Refining a minibinder against a bacterial glutaredoxin

The target is a bacterial glutaredoxin, a small thiol-disulfide redox protein. The binding site covers its Cys-Pro-Tyr-Cys motif and neighbouring helices and loops.

Target sequence: MASVIIYTTNSCPYCKAAKNLLHSKGIPYQEINVEEDQTKRKWLTQVTGQRTVPQIFINDKSIGGFQELSELDQEGKLDGMLV

Starting minibinder, 74 residues: SNESKKSEKRRRRNRELLEILIEILKEMKETKKFTEDDLDDLETFIRNHKDTDPELAEEADKLFEELKEIFKSR

Predicted structure:
Amino acid sequence: MASVIIYTTNSCPYCKAAKNLLHSKGIPYQEINVEEDQTKRKWLTQVTGQRTVPQIFINDKSIGGFQELSELDQEGKLDGMLV
Amino acid sequence: SNESKKSEKRRRRNRELLEILIEILKEMKETKKFTEDDLDDLETFIRNHKDTDPELAEEADKLFEELKEIFKSR
Repeated sequence: MASVIIYTTNSCPYCKAAKNLLHSKGIPYQEINVEEDQTKRKWLTQVTGQRTVPQIFINDKSIGGFQELSELDQEGKLDGMLV
Repeated sequence: SNESKKSEKRRRRNRELLEILIEILKEMKETKKFTEDDLDDLETFIRNHKDTDPELAEEADKLFEELKEIFKSR
């Protein structure tokens, strides 16, 4: 089964937009809020090279944030990644 | 055409982002729970999307100015 994990903070417009997109596609996901988790934020920066949120993983592979998720959806590639 | 559909999707996405921003700003105004870093981040977000929809951008600016006044009163 495919897994989708999104790392978020509070008051994050792109995070909410990403969750809205996943919901509209009927894609289940796990949300991990890292607002108060500096260790996890450092880990995310190390593994992705990015300090920003959201950070989205599909099947344990970083795809980036909202812009990248939106591009995958627009190109029709998102469904193929979830198998 | 595919380019026309892609352009319309981008505009709809950007308008949706402004609507989400406004909801967040209203929540921050009601709870008064936000930091100076939050304000800096949201100012940048507003600047990046202000040309998408003038009425939504004006509403976001008004709410943002109210948050700045709340922050100054702390």

All structures and changes in binding described here come from computation, and none from laboratory measurement.

At the start, the binder's first helix lays Leu17, Ile20 and Ile24 across the region around target Pro13 and Tyr14, while its Arg13 reaches target Phe66 and Ser70. From the second helix, Leu42 meets target Pro13, His49 meets Tyr14, and Phe45 meets both. This design is the first running best.

In round one, the Ile20Val form of the binder is predicted to grip the target less tightly. Ile20 rests against target Pro13, Lys16 and Ala17, and with valine the binder cannot be placed reliably. The shorter side chain probably leaves this patch underfilled, so isoleucine stays.

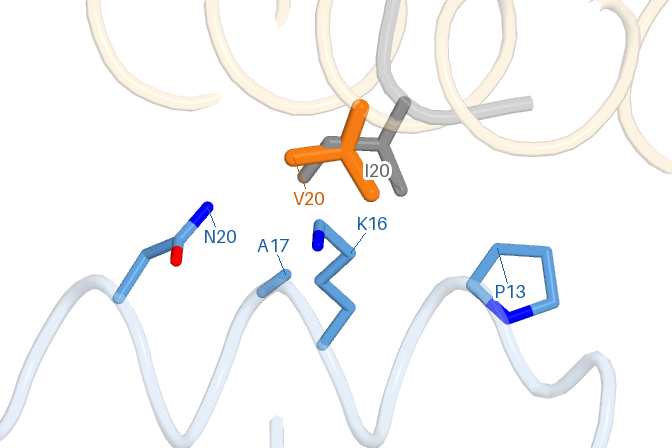
Ile20Val near target Pro13, Lys16, Ala17 and Asn20, with the old side chain gray, the new one orange and target residues blue. These views use one predicted model apiece and draw its polar contacts as dashes; the text counts only contacts that most of the models share.

When Lys9Leu and Ile24Tyr are introduced into the first helix, predicted binding holds about steady. Leucine packs against target Gln74, which lysine only grazes, and tyrosine adds target Cys12 to isoleucine's Ser11 and Pro13. Other contacts appear, but binder Leu42 loses Pro13. Added contacts need not mean a gain, and neither change is kept.

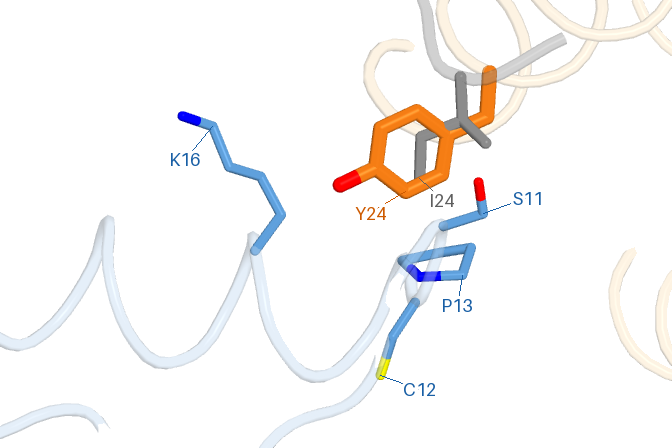
Ile24Tyr beside target Ser11, Cys12, Pro13 and Lys16.

Arg13Glu with Phe45Tyr leaves the binder's modelled hold looser. Arg13 had packed against target Phe66 and hydrogen-bonded to Ser70, and Phe45 had covered Pro13 and Tyr14. The variant has no dependable placement and is dropped. The reversed charge, the added hydroxyl or both could be responsible.

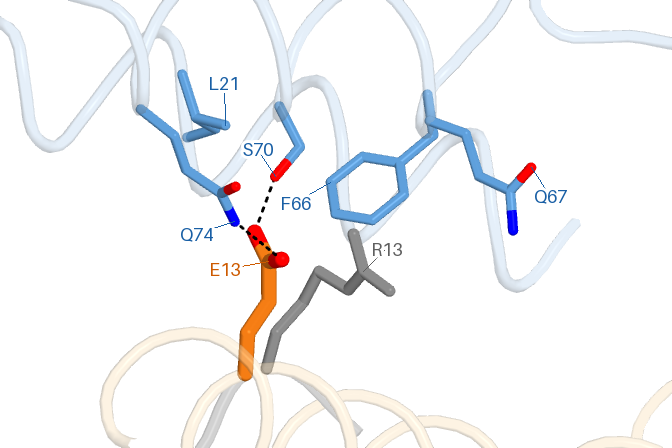
Arg13Glu near target Phe66, Ser70 and Gln74.

Swapped into the running best, Lys9Arg and His49Tyr impair predicted binding. Lys9 only skims target Gln74, whereas His49 packs against and hydrogen-bonds to Tyr14. The new arrangement is too uncertain to show which change does the harm, and both are discarded.

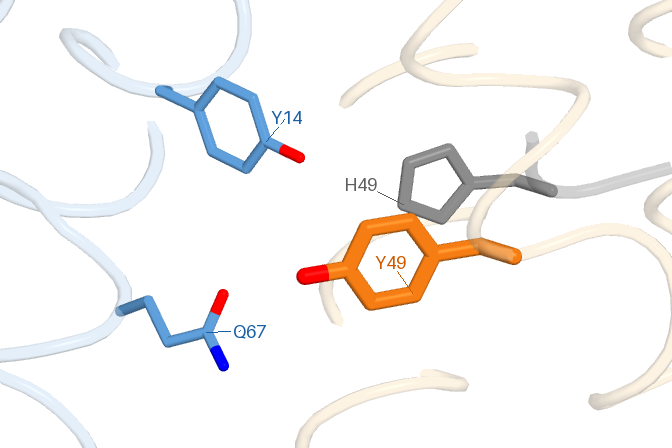
His49Tyr beside target Tyr14 and Gln67.

Computed binding strength for the Phe45Leu variant is far lower than for the running best. Phenylalanine lies against the rings of target Pro13 and Tyr14, while leucine yields no convincing complex. Its shorter, branched side chain may lack the reach or shape for that surface, so Phe45 stays.

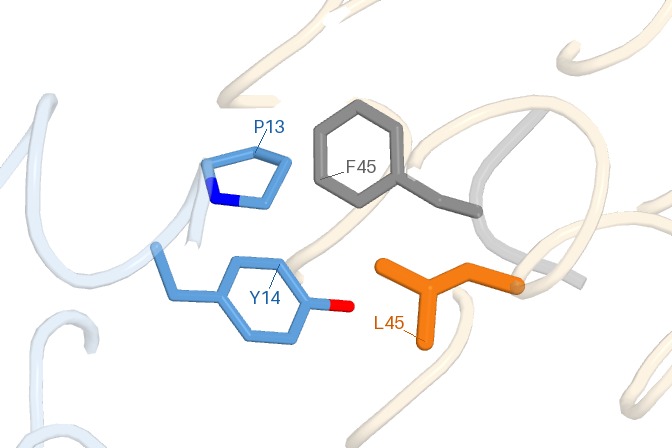
Phe45Leu beside target Pro13 and Tyr14.

If you make Lys6Ala and Lys9Ala in the first helix, predicted binding roughly stays put. With either side chain, position 6 has no lasting contact and position 9 merely brushes target Gln74. These lysines appear to contribute little, and the changes are not adopted.

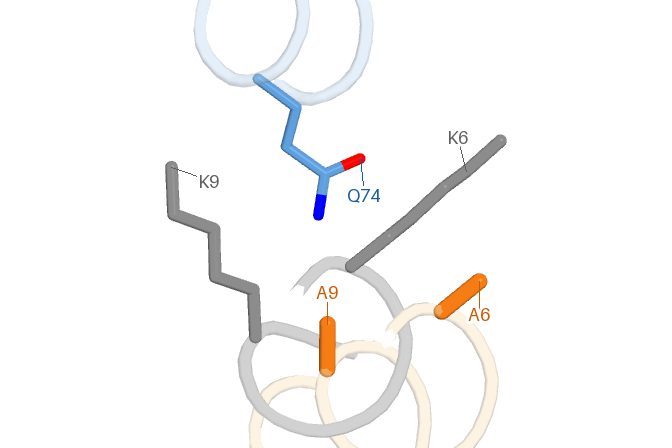
Lys6Ala and Lys9Ala with target Gln74.

In round seven, the Arg13Thr form is expected to grip about as tightly as the running best. Threonine still touches target Phe66 but loses the hydrogen bond to Ser70, while binder Lys9 settles against Gln74. That bond seems dispensable in this setting. The starting design remains the running best.

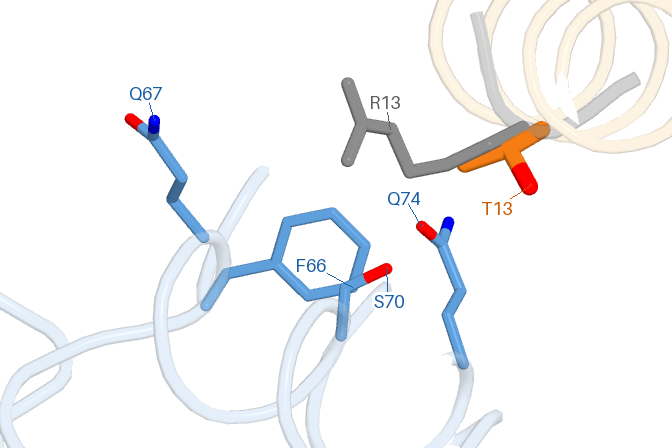
Arg13Thr near target Phe66, Ser70 and Gln74.

When Ile24Val and Asp37Glu are introduced, predicted binding improves. Valine keeps target Ser11 and Pro13 and adds Lys16. On the second helix, Glu37 forms a salt bridge to target Arg51, where the shorter aspartate had no steady partner. Binder Asp41 also pairs with Arg51, and binder Arg13 with target Asp73. Snugger packing and charge pairing may both help, and the changes go forward together.

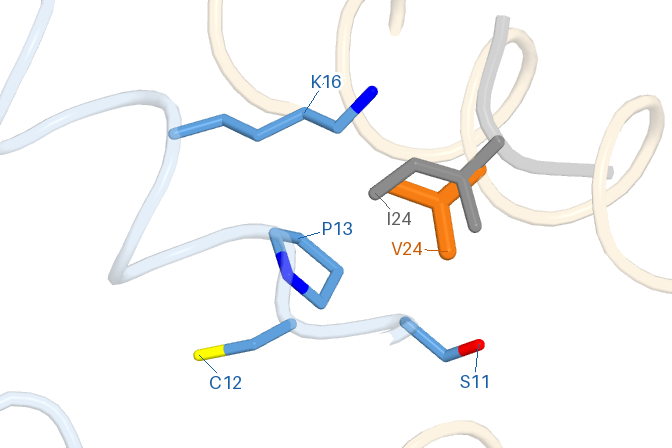
Ile24Val beside target Ser11, Cys12, Pro13 and Lys16.

Met28Ile with Asn48Pro leaves the computed hold looser than that of the new running best. Met28, on the first helix, had packed against target Ser11, and Asn48, on the second, had grazed Tyr14. Neither replacement keeps a steady contact, and the salt bridges from binder Arg13 and Glu37 disappear. Proline may also distort the helix, though its effect is not isolated. Both are dropped.

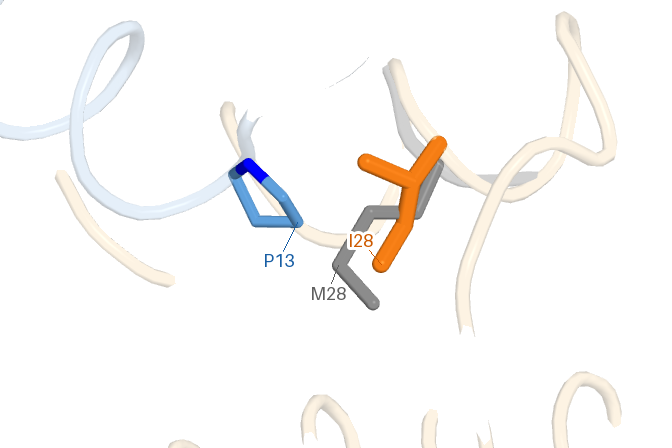
Met28Ile near target Pro13, with the old binder laid onto the new pose.

Swapped into the running best, Arg13Leu and Leu21Glu severely impair predicted binding. No reliable complex emerges, and the pair is rejected. Leucine cannot reproduce arginine's polar links to target Ser70 and Asp73, while glutamate puts a charge where binder Leu21 lightly touched the nonpolar Pro13. Either could be costly.

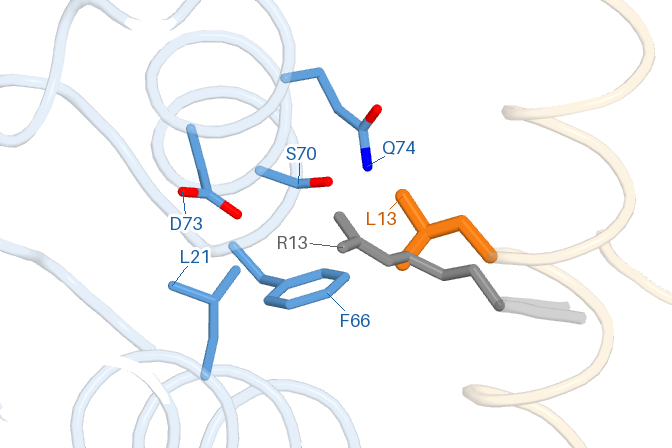
Arg13Leu near target Phe66, Ser70 and Asp73.

Modelled binding strength for the variant with Leu42Tyr and His49Tyr is higher than for the running best. Tyr42 retains leucine's packing on target Pro13 and adds a hydrogen bond to the backbone of Ser11, while Tyr49 hydrogen-bonds to target Tyr14, where histidine had packed. Binder Leu21 closes on Pro13, and binder Asp38 bonds to Ser11 and escapes the like charge of target Glu35, although Asp41 loses its salt bridge.

Tyrosine plausibly suits this surface by offering both a ring and a hydroxyl. Both changes are kept. His49Tyr also belonged to an unfavorable pair earlier, so its value may depend on its surroundings.

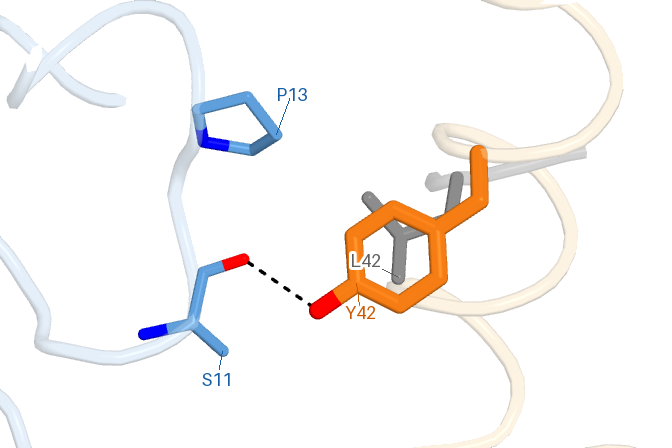
Leu42Tyr beside target Ser11 and Pro13.

If you make Phe45Met in this binder, predicted binding goes up. Methionine covers target Pro13 and Tyr14 as phenylalanine did, and binder Leu17 regains contact with Tyr14. A long, flexible side chain may adapt to these rings in a way that branched leucine cannot, though leucine was tried in an earlier design. Met45 joins the running best.

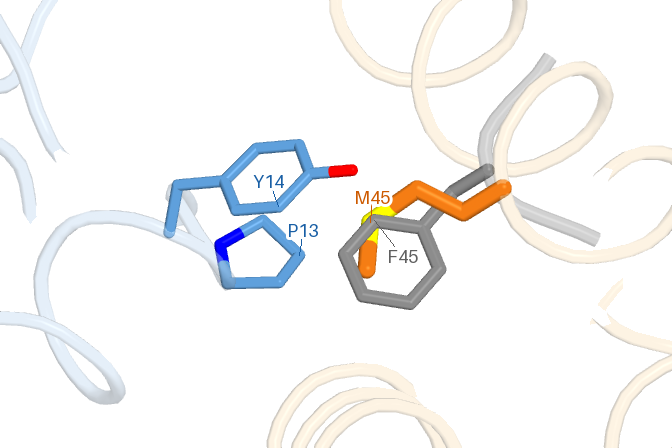
Phe45Met beside target Pro13 and Tyr14.

In round thirteen, the Ile20Lys form is predicted to grip far less tightly. Isoleucine's packing on target Pro13, Lys16 and Ala17 gives way to an uncertain placement. Burying a positive charge next to target Lys16 is probably unfavorable, and Ile20 stays.

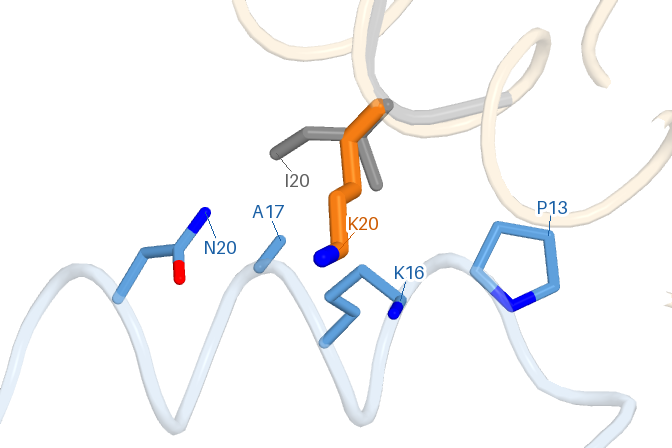
Ile20Lys laid onto the earlier design's pose, near target Pro13, Lys16 and Ala17.

When Arg13Ile and Val24Ser are introduced, computed binding declines sharply. Isoleucine cannot make arginine's hydrogen bond to target Ser70, and serine offers less nonpolar surface than valine to Ser11, Pro13 and Lys16. With no trustworthy structure, their effects cannot be separated, and neither is kept.

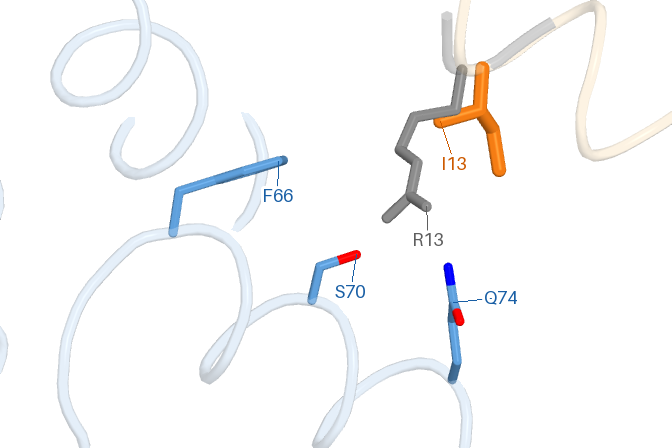
Arg13Ile laid onto the earlier design's pose, near target Phe66, Ser70 and Gln74.

Ile20Phe with Glu27Trp leaves the predicted hold much looser. The binder finds no clear position, and the pair is discarded. Phenylalanine may crowd isoleucine's place against target Pro13, Lys16 and Ala17, while tryptophan, further along the first helix, cannot replace Glu27's salt bridge to Lys16.

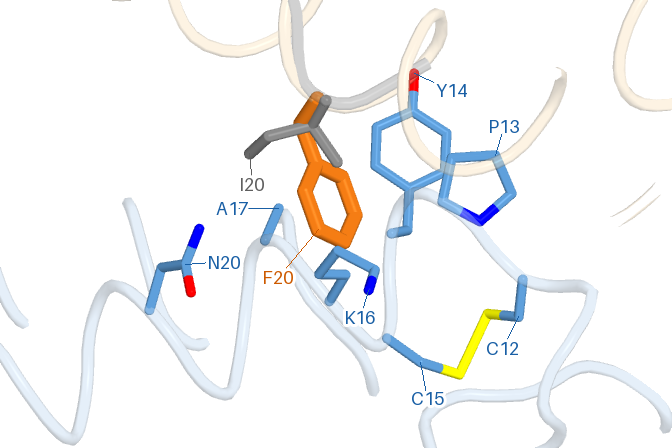
Ile20Phe laid onto the earlier design's pose, near target Pro13, Tyr14, Lys16 and Ala17.

Swapped into the running best, Arg13Ser and Leu21Ile greatly impair modelled binding. Arg13 had bonded to target Ser70 and Leu21 had packed against Pro13, but the variant's contacts cannot be established. Serine may be too short, or isoleucine's branching may fit poorly. Both are set aside.

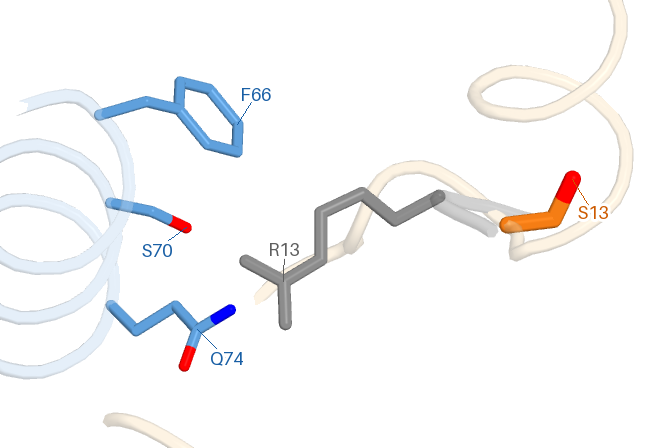
Arg13Ser laid onto the earlier design's pose, near target Phe66, Ser70 and Gln74.

The best design overall carries Ile24Val, Asp37Glu, Leu42Tyr, Phe45Met and His49Tyr. It is predicted to bind far better than the start, with a confidently modelled interface.

Final sequence: SNESKKSEKRRRRNRELLEILIEVLKEMKETKKFTEEDLDDYETMIRNYKDTDPELAEEADKLFEELKEIFKSR

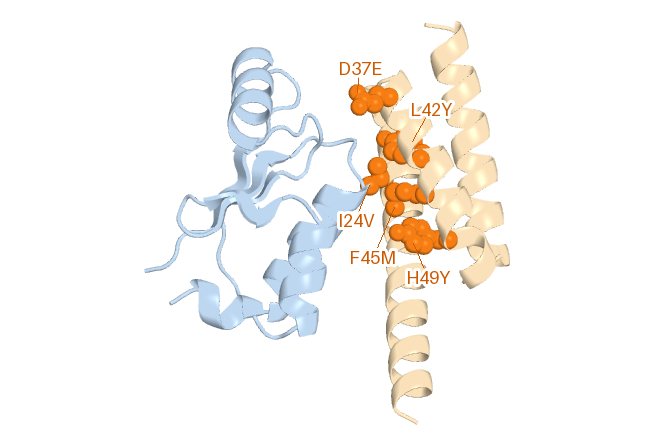
The final complex, with the target pale blue, the binder pale orange and side chains that differ from the start as orange spheres.

The predictions favor a closely fitted nonpolar surface around target Pro13 and Tyr14, supplied by binder Leu17, Ile20, Leu21, Val24 and Met45. Single changes give the clearest guidance: isoleucine over valine or lysine at position 20, and methionine over phenylalanine, itself preferred to leucine, at position 45.

Around that core, the favored design offers polar partners. Binder Asp38 and Tyr42 hydrogen-bond to target Ser11, against which Met28 packs. Binder Tyr49 bonds to target Tyr14 and Arg13 to Ser70, while the acidic Glu23 and Glu27 pair with target Lys16. Glu37's salt bridge is not among the final contacts, so its contribution is uncertain.

The lysines at binder positions 6 and 9 seem to matter little. Position 13 tolerates threonine in the starting design, but its other replacements all occur in unfavorable pairs, making arginine the cautious choice. Above all, the predictions argue against shrinking or charging position 20 and against leucine at 45. More tentatively, since the evidence comes from paired changes, they discourage polar side chains at 21 or a small polar one at 24, bulky aromatics at 20 and 27, and proline in the second helix.